The target was an Ig-like domain-containing protein from Thalassovita, possibly just one domain of it. The binding site lay across several strands and nearby loops, out to the C-terminal tail, and mixed charged side chains with hydrophobic ones.

Target sequence: MDCECTNEENKLNTFLKCLVVGAVAALPTVSQAAKTKAPIEMHCKVKGAEPGDWISPDILVQWTPGSNNAKVYDLVIDHFFGEPIDAKVIRDDKKILSVDWVLRNIREPDGFTVDVFTYNLRFNKRTQKATFNARPNDFLNTFGGRGTCVEVSE

The binder was a nanobody, numbered here sequentially along its chain rather than by an antibody scheme.

Starting sequence: QVQLVESGGGSVQAGGSLRLSCAASGNIRSIKIGGWFRQAPGKEREGVAALLVAMGSSYYADSVKGRFTVSLDNAKNTVYLQMNSLKPEDTALYYCAAEDNLIFDDLLDEEDFNYWGQGTQVTVSA

The starting design gripped mainly through its CDR2 and CDR3 loops, with a salt bridge from K32 in CDR1 to target D78. Every structure, gain, loss and tie below is a computed estimate, not a measurement. Each round was compared with the baseline, the best design up to that point.

## Round 1: F104N

Binder F104, in CDR3, rested against target H43 and made a backbone hydrogen bond to K45. Per the model, F104N probably impaired recognition of the target. The variant had no reliable docked position, suggesting that a small polar amide could not replace the phenyl ring's packing. F104 stayed.

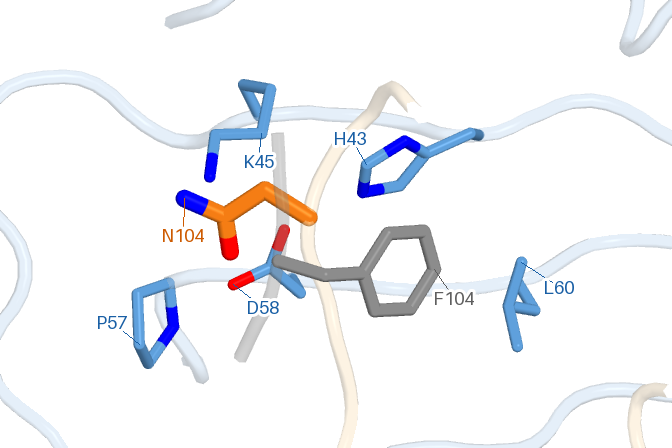
F104N laid onto the earlier pose near target H43, K45 and L60, with the old side chain gray, the new one orange and target residues blue. Throughout, dashed lines are the polar contacts of just the one model drawn; the text counts only contacts that most of the models share.

## Round 2: S58A

Binder S58, in CDR2, only grazed target E154. My read of the prediction for S58A was no real difference in affinity. Alanine made no lasting contact and the pose shifted, so the serine hydroxyl seemed to contribute little. The baseline was unchanged.

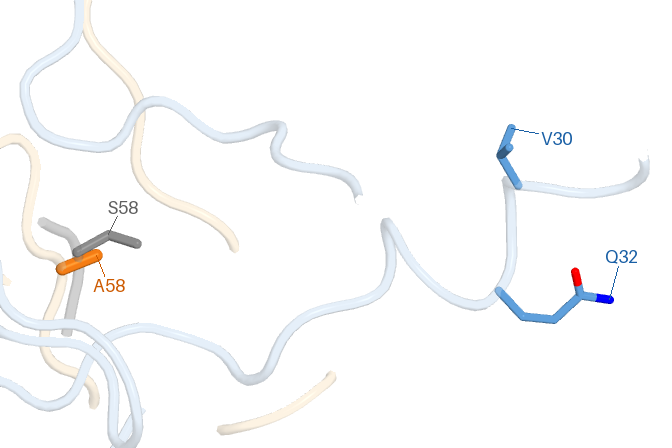
S58A, with target V30 and Q32.

## Round 3: E111K

Binder E111, in CDR3, had no consistent contact with the target. With E111K in place, the binder was predicted to outperform the baseline, and the replacement was kept. Lysine made no consistent contact either, so contacts did not explain the gain. Reversing the charge may have eased repulsion within the acidic CDR3 or with the target's acidic residues.

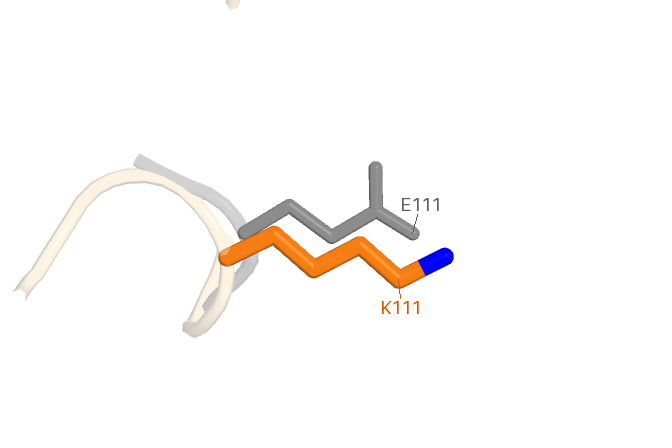
E111K, with no target residue close enough to draw.

## Round 4: Y59H

Binder Y59, in CDR2, hydrogen-bonded to target E41 and leaned on V152 and S153. Upon Y59H, the complex was predicted to form more readily. Histidine kept the V152 contact and traded the E41 bond for one to the backbone of S153. The shorter polar ring perhaps fitted better beside the target's tail. Y59H joined the baseline.

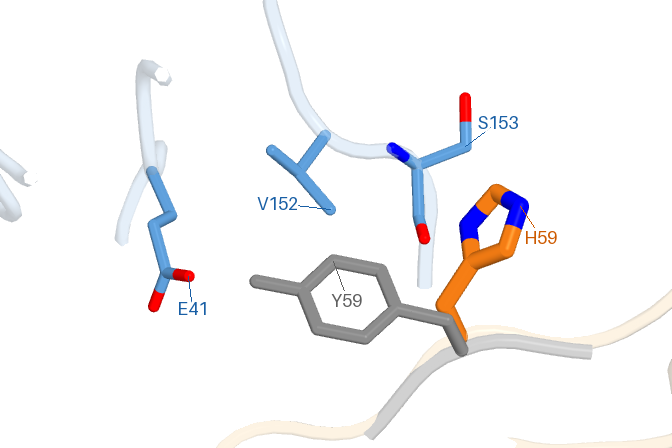
Y59H, with target E41, V152 and S153.

## Round 5: F104A

F104A cut away the ring that lay against target H43. Engagement with the target was expected to be severely impaired. The pose shifted: A104 touched H43 and V152, and its backbone bond moved from K45 to H43. Neighboring binder residues gained some contacts and lost others. A methyl group was probably too small to hold CDR3 in place, and F104 remained.

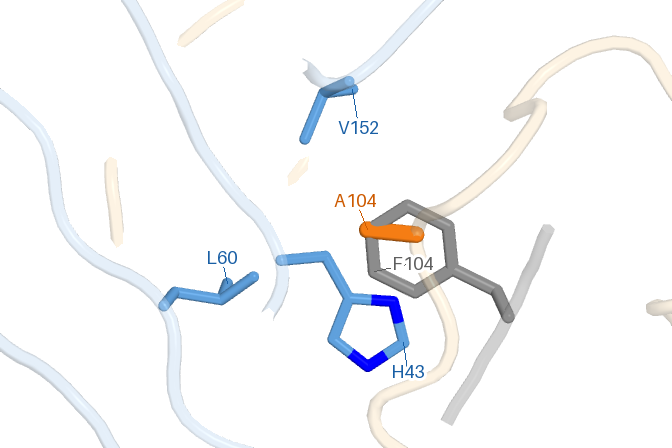
F104A near target H43, L60 and V152, with the old binder laid onto the new pose.

## Round 6: M55F+F113Y

Binder M55, in CDR2, sat against target L60, Q62, Y73 and P84, while F113, in CDR3, made no regular contact. Per the model, M55F+F113Y probably enhanced recognition greatly, and both replacements were carried forward.

F55 kept all of methionine's partners and added E41, V61 and K71, whereas Y113 stayed off the interface. Elsewhere, binder K32 reached target Y73, and H59 left V152 to hydrogen-bond with E154. A broad ring covering more of the strand surface was a plausible explanation, but neither replacement was tested alone, so the credit belonged to the pair.

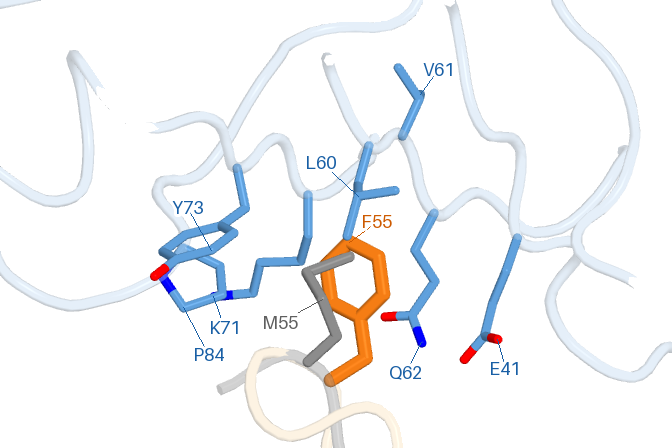
M55F, with target E41, L60, V61, Q62, K71, Y73 and P84.

## Round 7: L102W

Binder L102, in CDR3, nestled among target D58, L60, Y73, D74 and L75, with a backbone hydrogen bond to H43. My read on L102W was a large loss in predicted affinity. Tryptophan reached D78 but lost D58 and the H43 bond, while binder K32 and F55 both lost contact with Y73. The bulky indole probably crowded a space that suited leucine. L102 was retained.

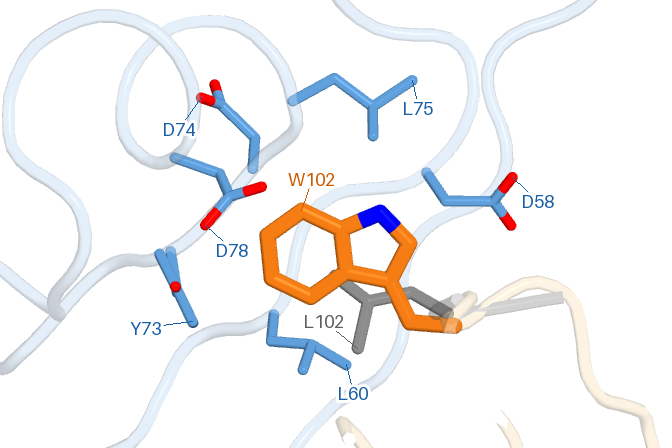
L102W among target D58, L60, Y73, D74, L75 and D78, with the old binder laid onto the new pose.

## Round 8: F104Y

By now, binder F104 touched target L60 as well as H43. With F104Y in place, the binder was predicted to fall far short of the baseline. Tyrosine kept H43 and the backbone bond to K45 but lost L60. The pose shifted, and binder H59 let go of E154. The site apparently had little room for even an added hydroxyl, so phenylalanine stayed.

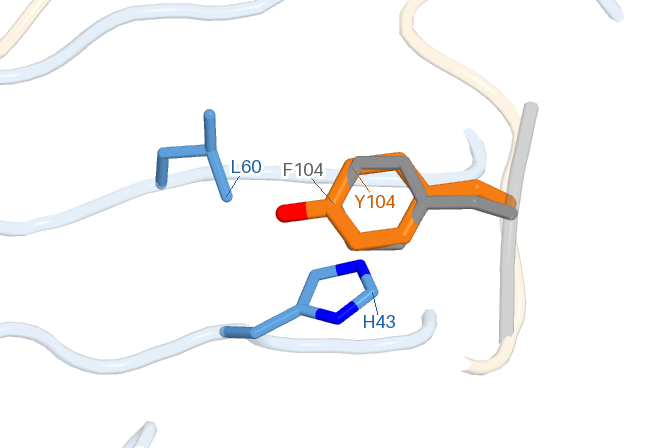
F104Y near target H43 and L60, with the old binder laid onto the new pose.

## Round 9: D105S+L107F

In CDR3, binder D105 formed a salt bridge with target K45, while L107 touched V152 and shared a backbone hydrogen bond with S153. Upon D105S+L107F, the modelled complex formed far less readily. Serine merely brushed H43 and K45, and phenylalanine kept V152 but lost the S153 bond. Binder H59 also lost E154. The missing charge, the added bulk or both could have been responsible. Neither replacement was kept.

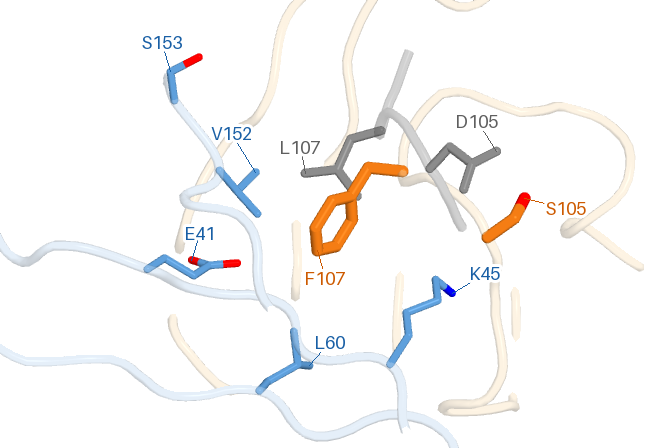
D105S+L107F, with target E41, K45, L60, V152 and S153.

## Round 10: D106E

Binder D106, in CDR3, hydrogen-bonded to target S153 and lay against E154. With D106E, engagement was expected to be preserved. Glutamate kept the E154 contact but not the hydrogen bond, and binder F104 picked up V152. That bond seemed dispensable here, or its loss was offset. The baseline kept D106.

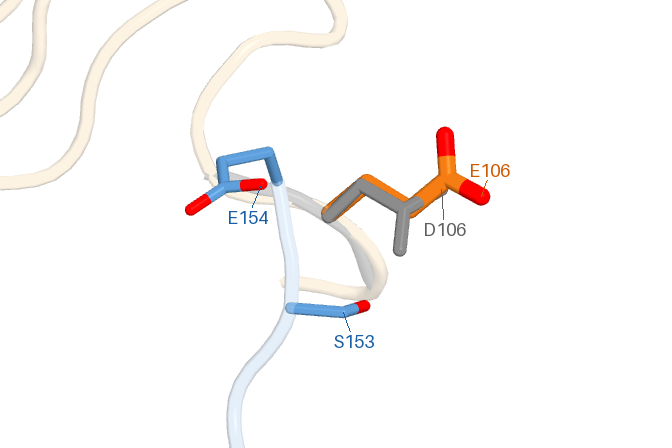
D106E, with target S153 and E154.

## Round 11: F55L

Binder F55 spread across the target from E41 and L60 to Y73 and P84. Per the model, F55L probably impaired recognition. Leucine held on to only L60 and P84, and binder D106 lost its bond to S153. This suggested that the patch needed the ring's breadth as well as its hydrophobicity. F55 stayed.

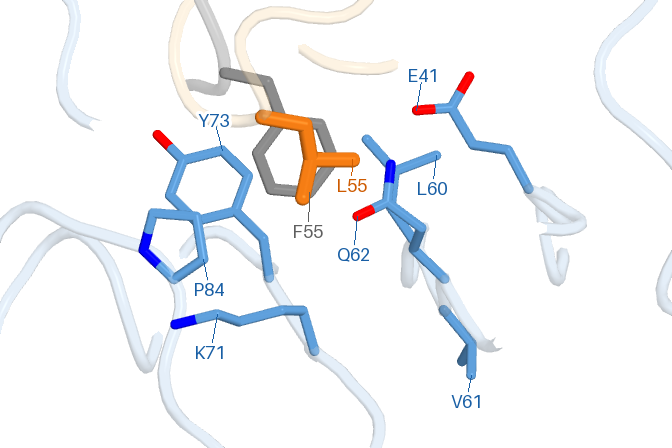
F55L, with target E41, L60, V61, Q62, K71, Y73 and P84.

## Round 12: D105V

D105V replaced the binder's salt-bridge partner for target K45, this time with no other change. My read was a steep drop in predicted affinity. Valine found no stable contact, and neighboring D106 lost both S153 and E154. The charge pair probably anchored this stretch of CDR3, which would also fit round 9. D105 was retained.

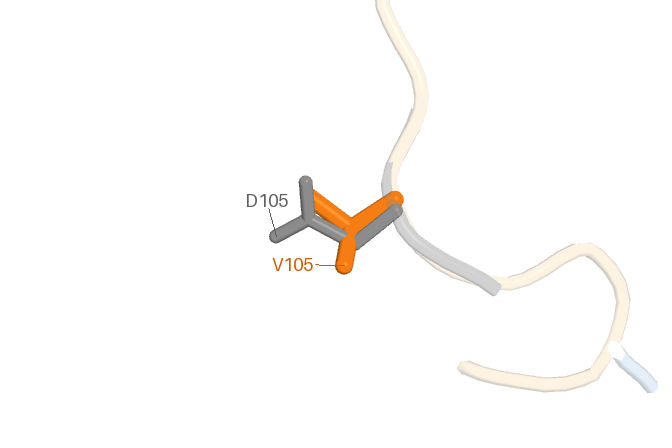
D105V, with the old binder laid onto the new pose and no target residue close enough to draw.

## Round 13: L102Y

L102Y put a phenol ring where leucine met target D58, L60 and Y73 through L75. The resulting binder was predicted to underperform the baseline by a wide margin. Tyrosine touched only L60 and Y73 and lost the backbone bond to H43, while binder D106 came away from the target's tail. As with tryptophan, a large, rigid ring seemed a poor fit. L102 stayed.

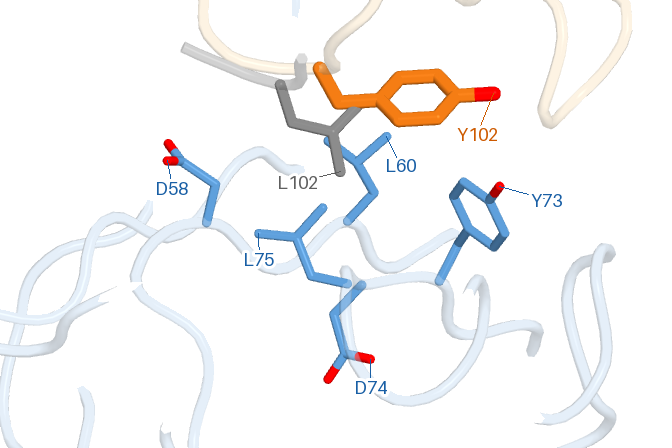
L102Y, with target D58, L60, Y73, D74 and L75.

## Round 14: F104I

F104I exchanged the ring on target H43 and L60 for a branched aliphatic side chain. The complex was predicted to form much less readily. Isoleucine touched L60 and V152 but no longer packed against H43, and its backbone bond switched from K45 to H43. Binder L102 lost D58 and L75. Taken together, the replacements here pointed to a need for a flat, fully nonpolar ring. F104 remained.

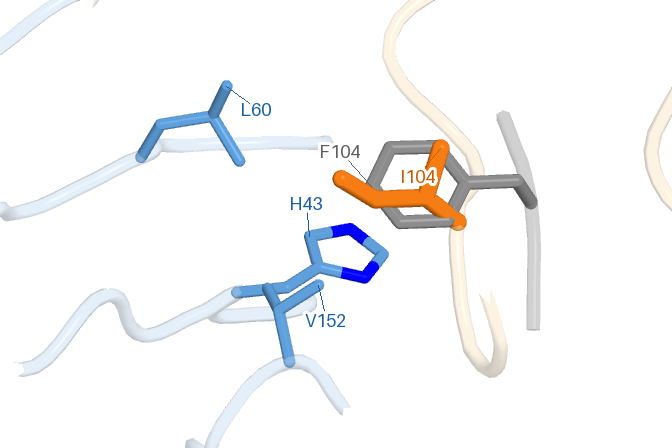
F104I, with target H43, L60 and V152.

## Round 15: A54V

Binder A54, in CDR2, was tucked against target Y73 and P84. With A54V, engagement was expected to be strongly impaired. Valine kept Y73 but lost P84, and binder F55 lost Y73. The two extra methyl groups probably pushed the loop off a close-fitting surface. A54 was kept.

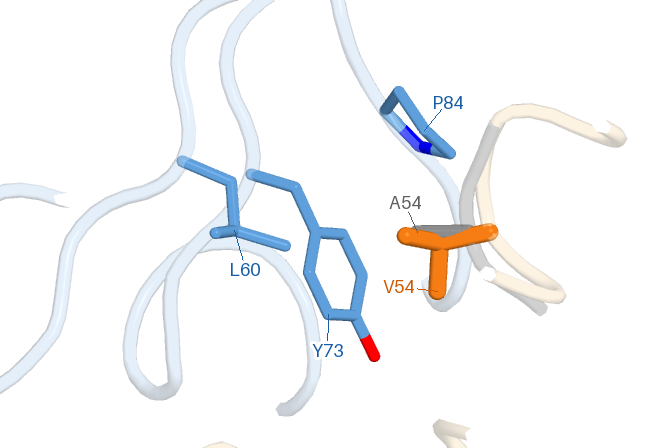
A54V, with target L60, Y73 and P84.

## The final design

The best design was the one from round 6, carrying M55F+Y59H+E111K+F113Y. It was predicted to bind far better than the starting design, with a confidently modelled interface.

Final sequence: QVQLVESGGGSVQAGGSLRLSCAASGNIRSIKIGGWFRQAPGKEREGVAALLVAFGSSHYADSVKGRFTVSLDNAKNTVYLQMNSLKPEDTALYYCAAEDNLIFDDLLDEKDYNYWGQGTQVTVSA

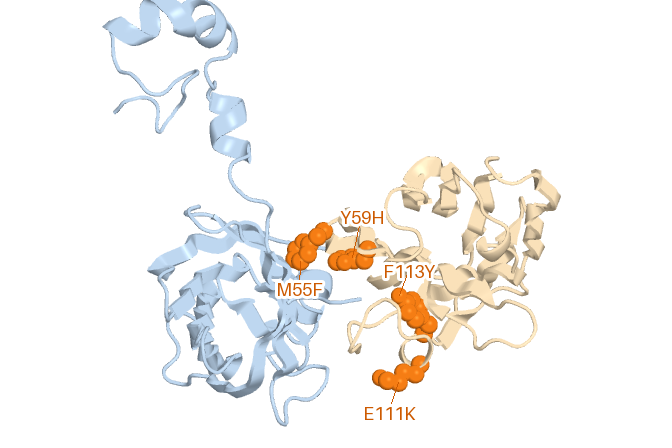
The final complex, with the target pale blue, the binder pale orange and the side chains that differ from the start as orange spheres.

## What this target wants

The predictions favored closely fitted hydrophobic side chains around target L60 and Y73. On the binder, that meant a small alanine at 54, a broad phenylalanine at 55, a compact leucine at 102 and a phenylalanine at 104 against target H43.

Polar contacts surrounded this core. The predictions favored an acid at binder 105 for target K45, and histidine over tyrosine at 59, near E41 and the tail. The K32 salt bridge to target D78 and the S57 hydrogen bond to E41 were present at both start and finish but went untested. Away from the interface, lysine was preferred to glutamate at 111, while positions 58 and 106 tolerated conservative replacements.

The changes to avoid, by these predictions, were extra bulk at 54, leucine in place of the ring at 55, large aromatics at 102, removing the charge at 105, and replacing F104, even with tyrosine.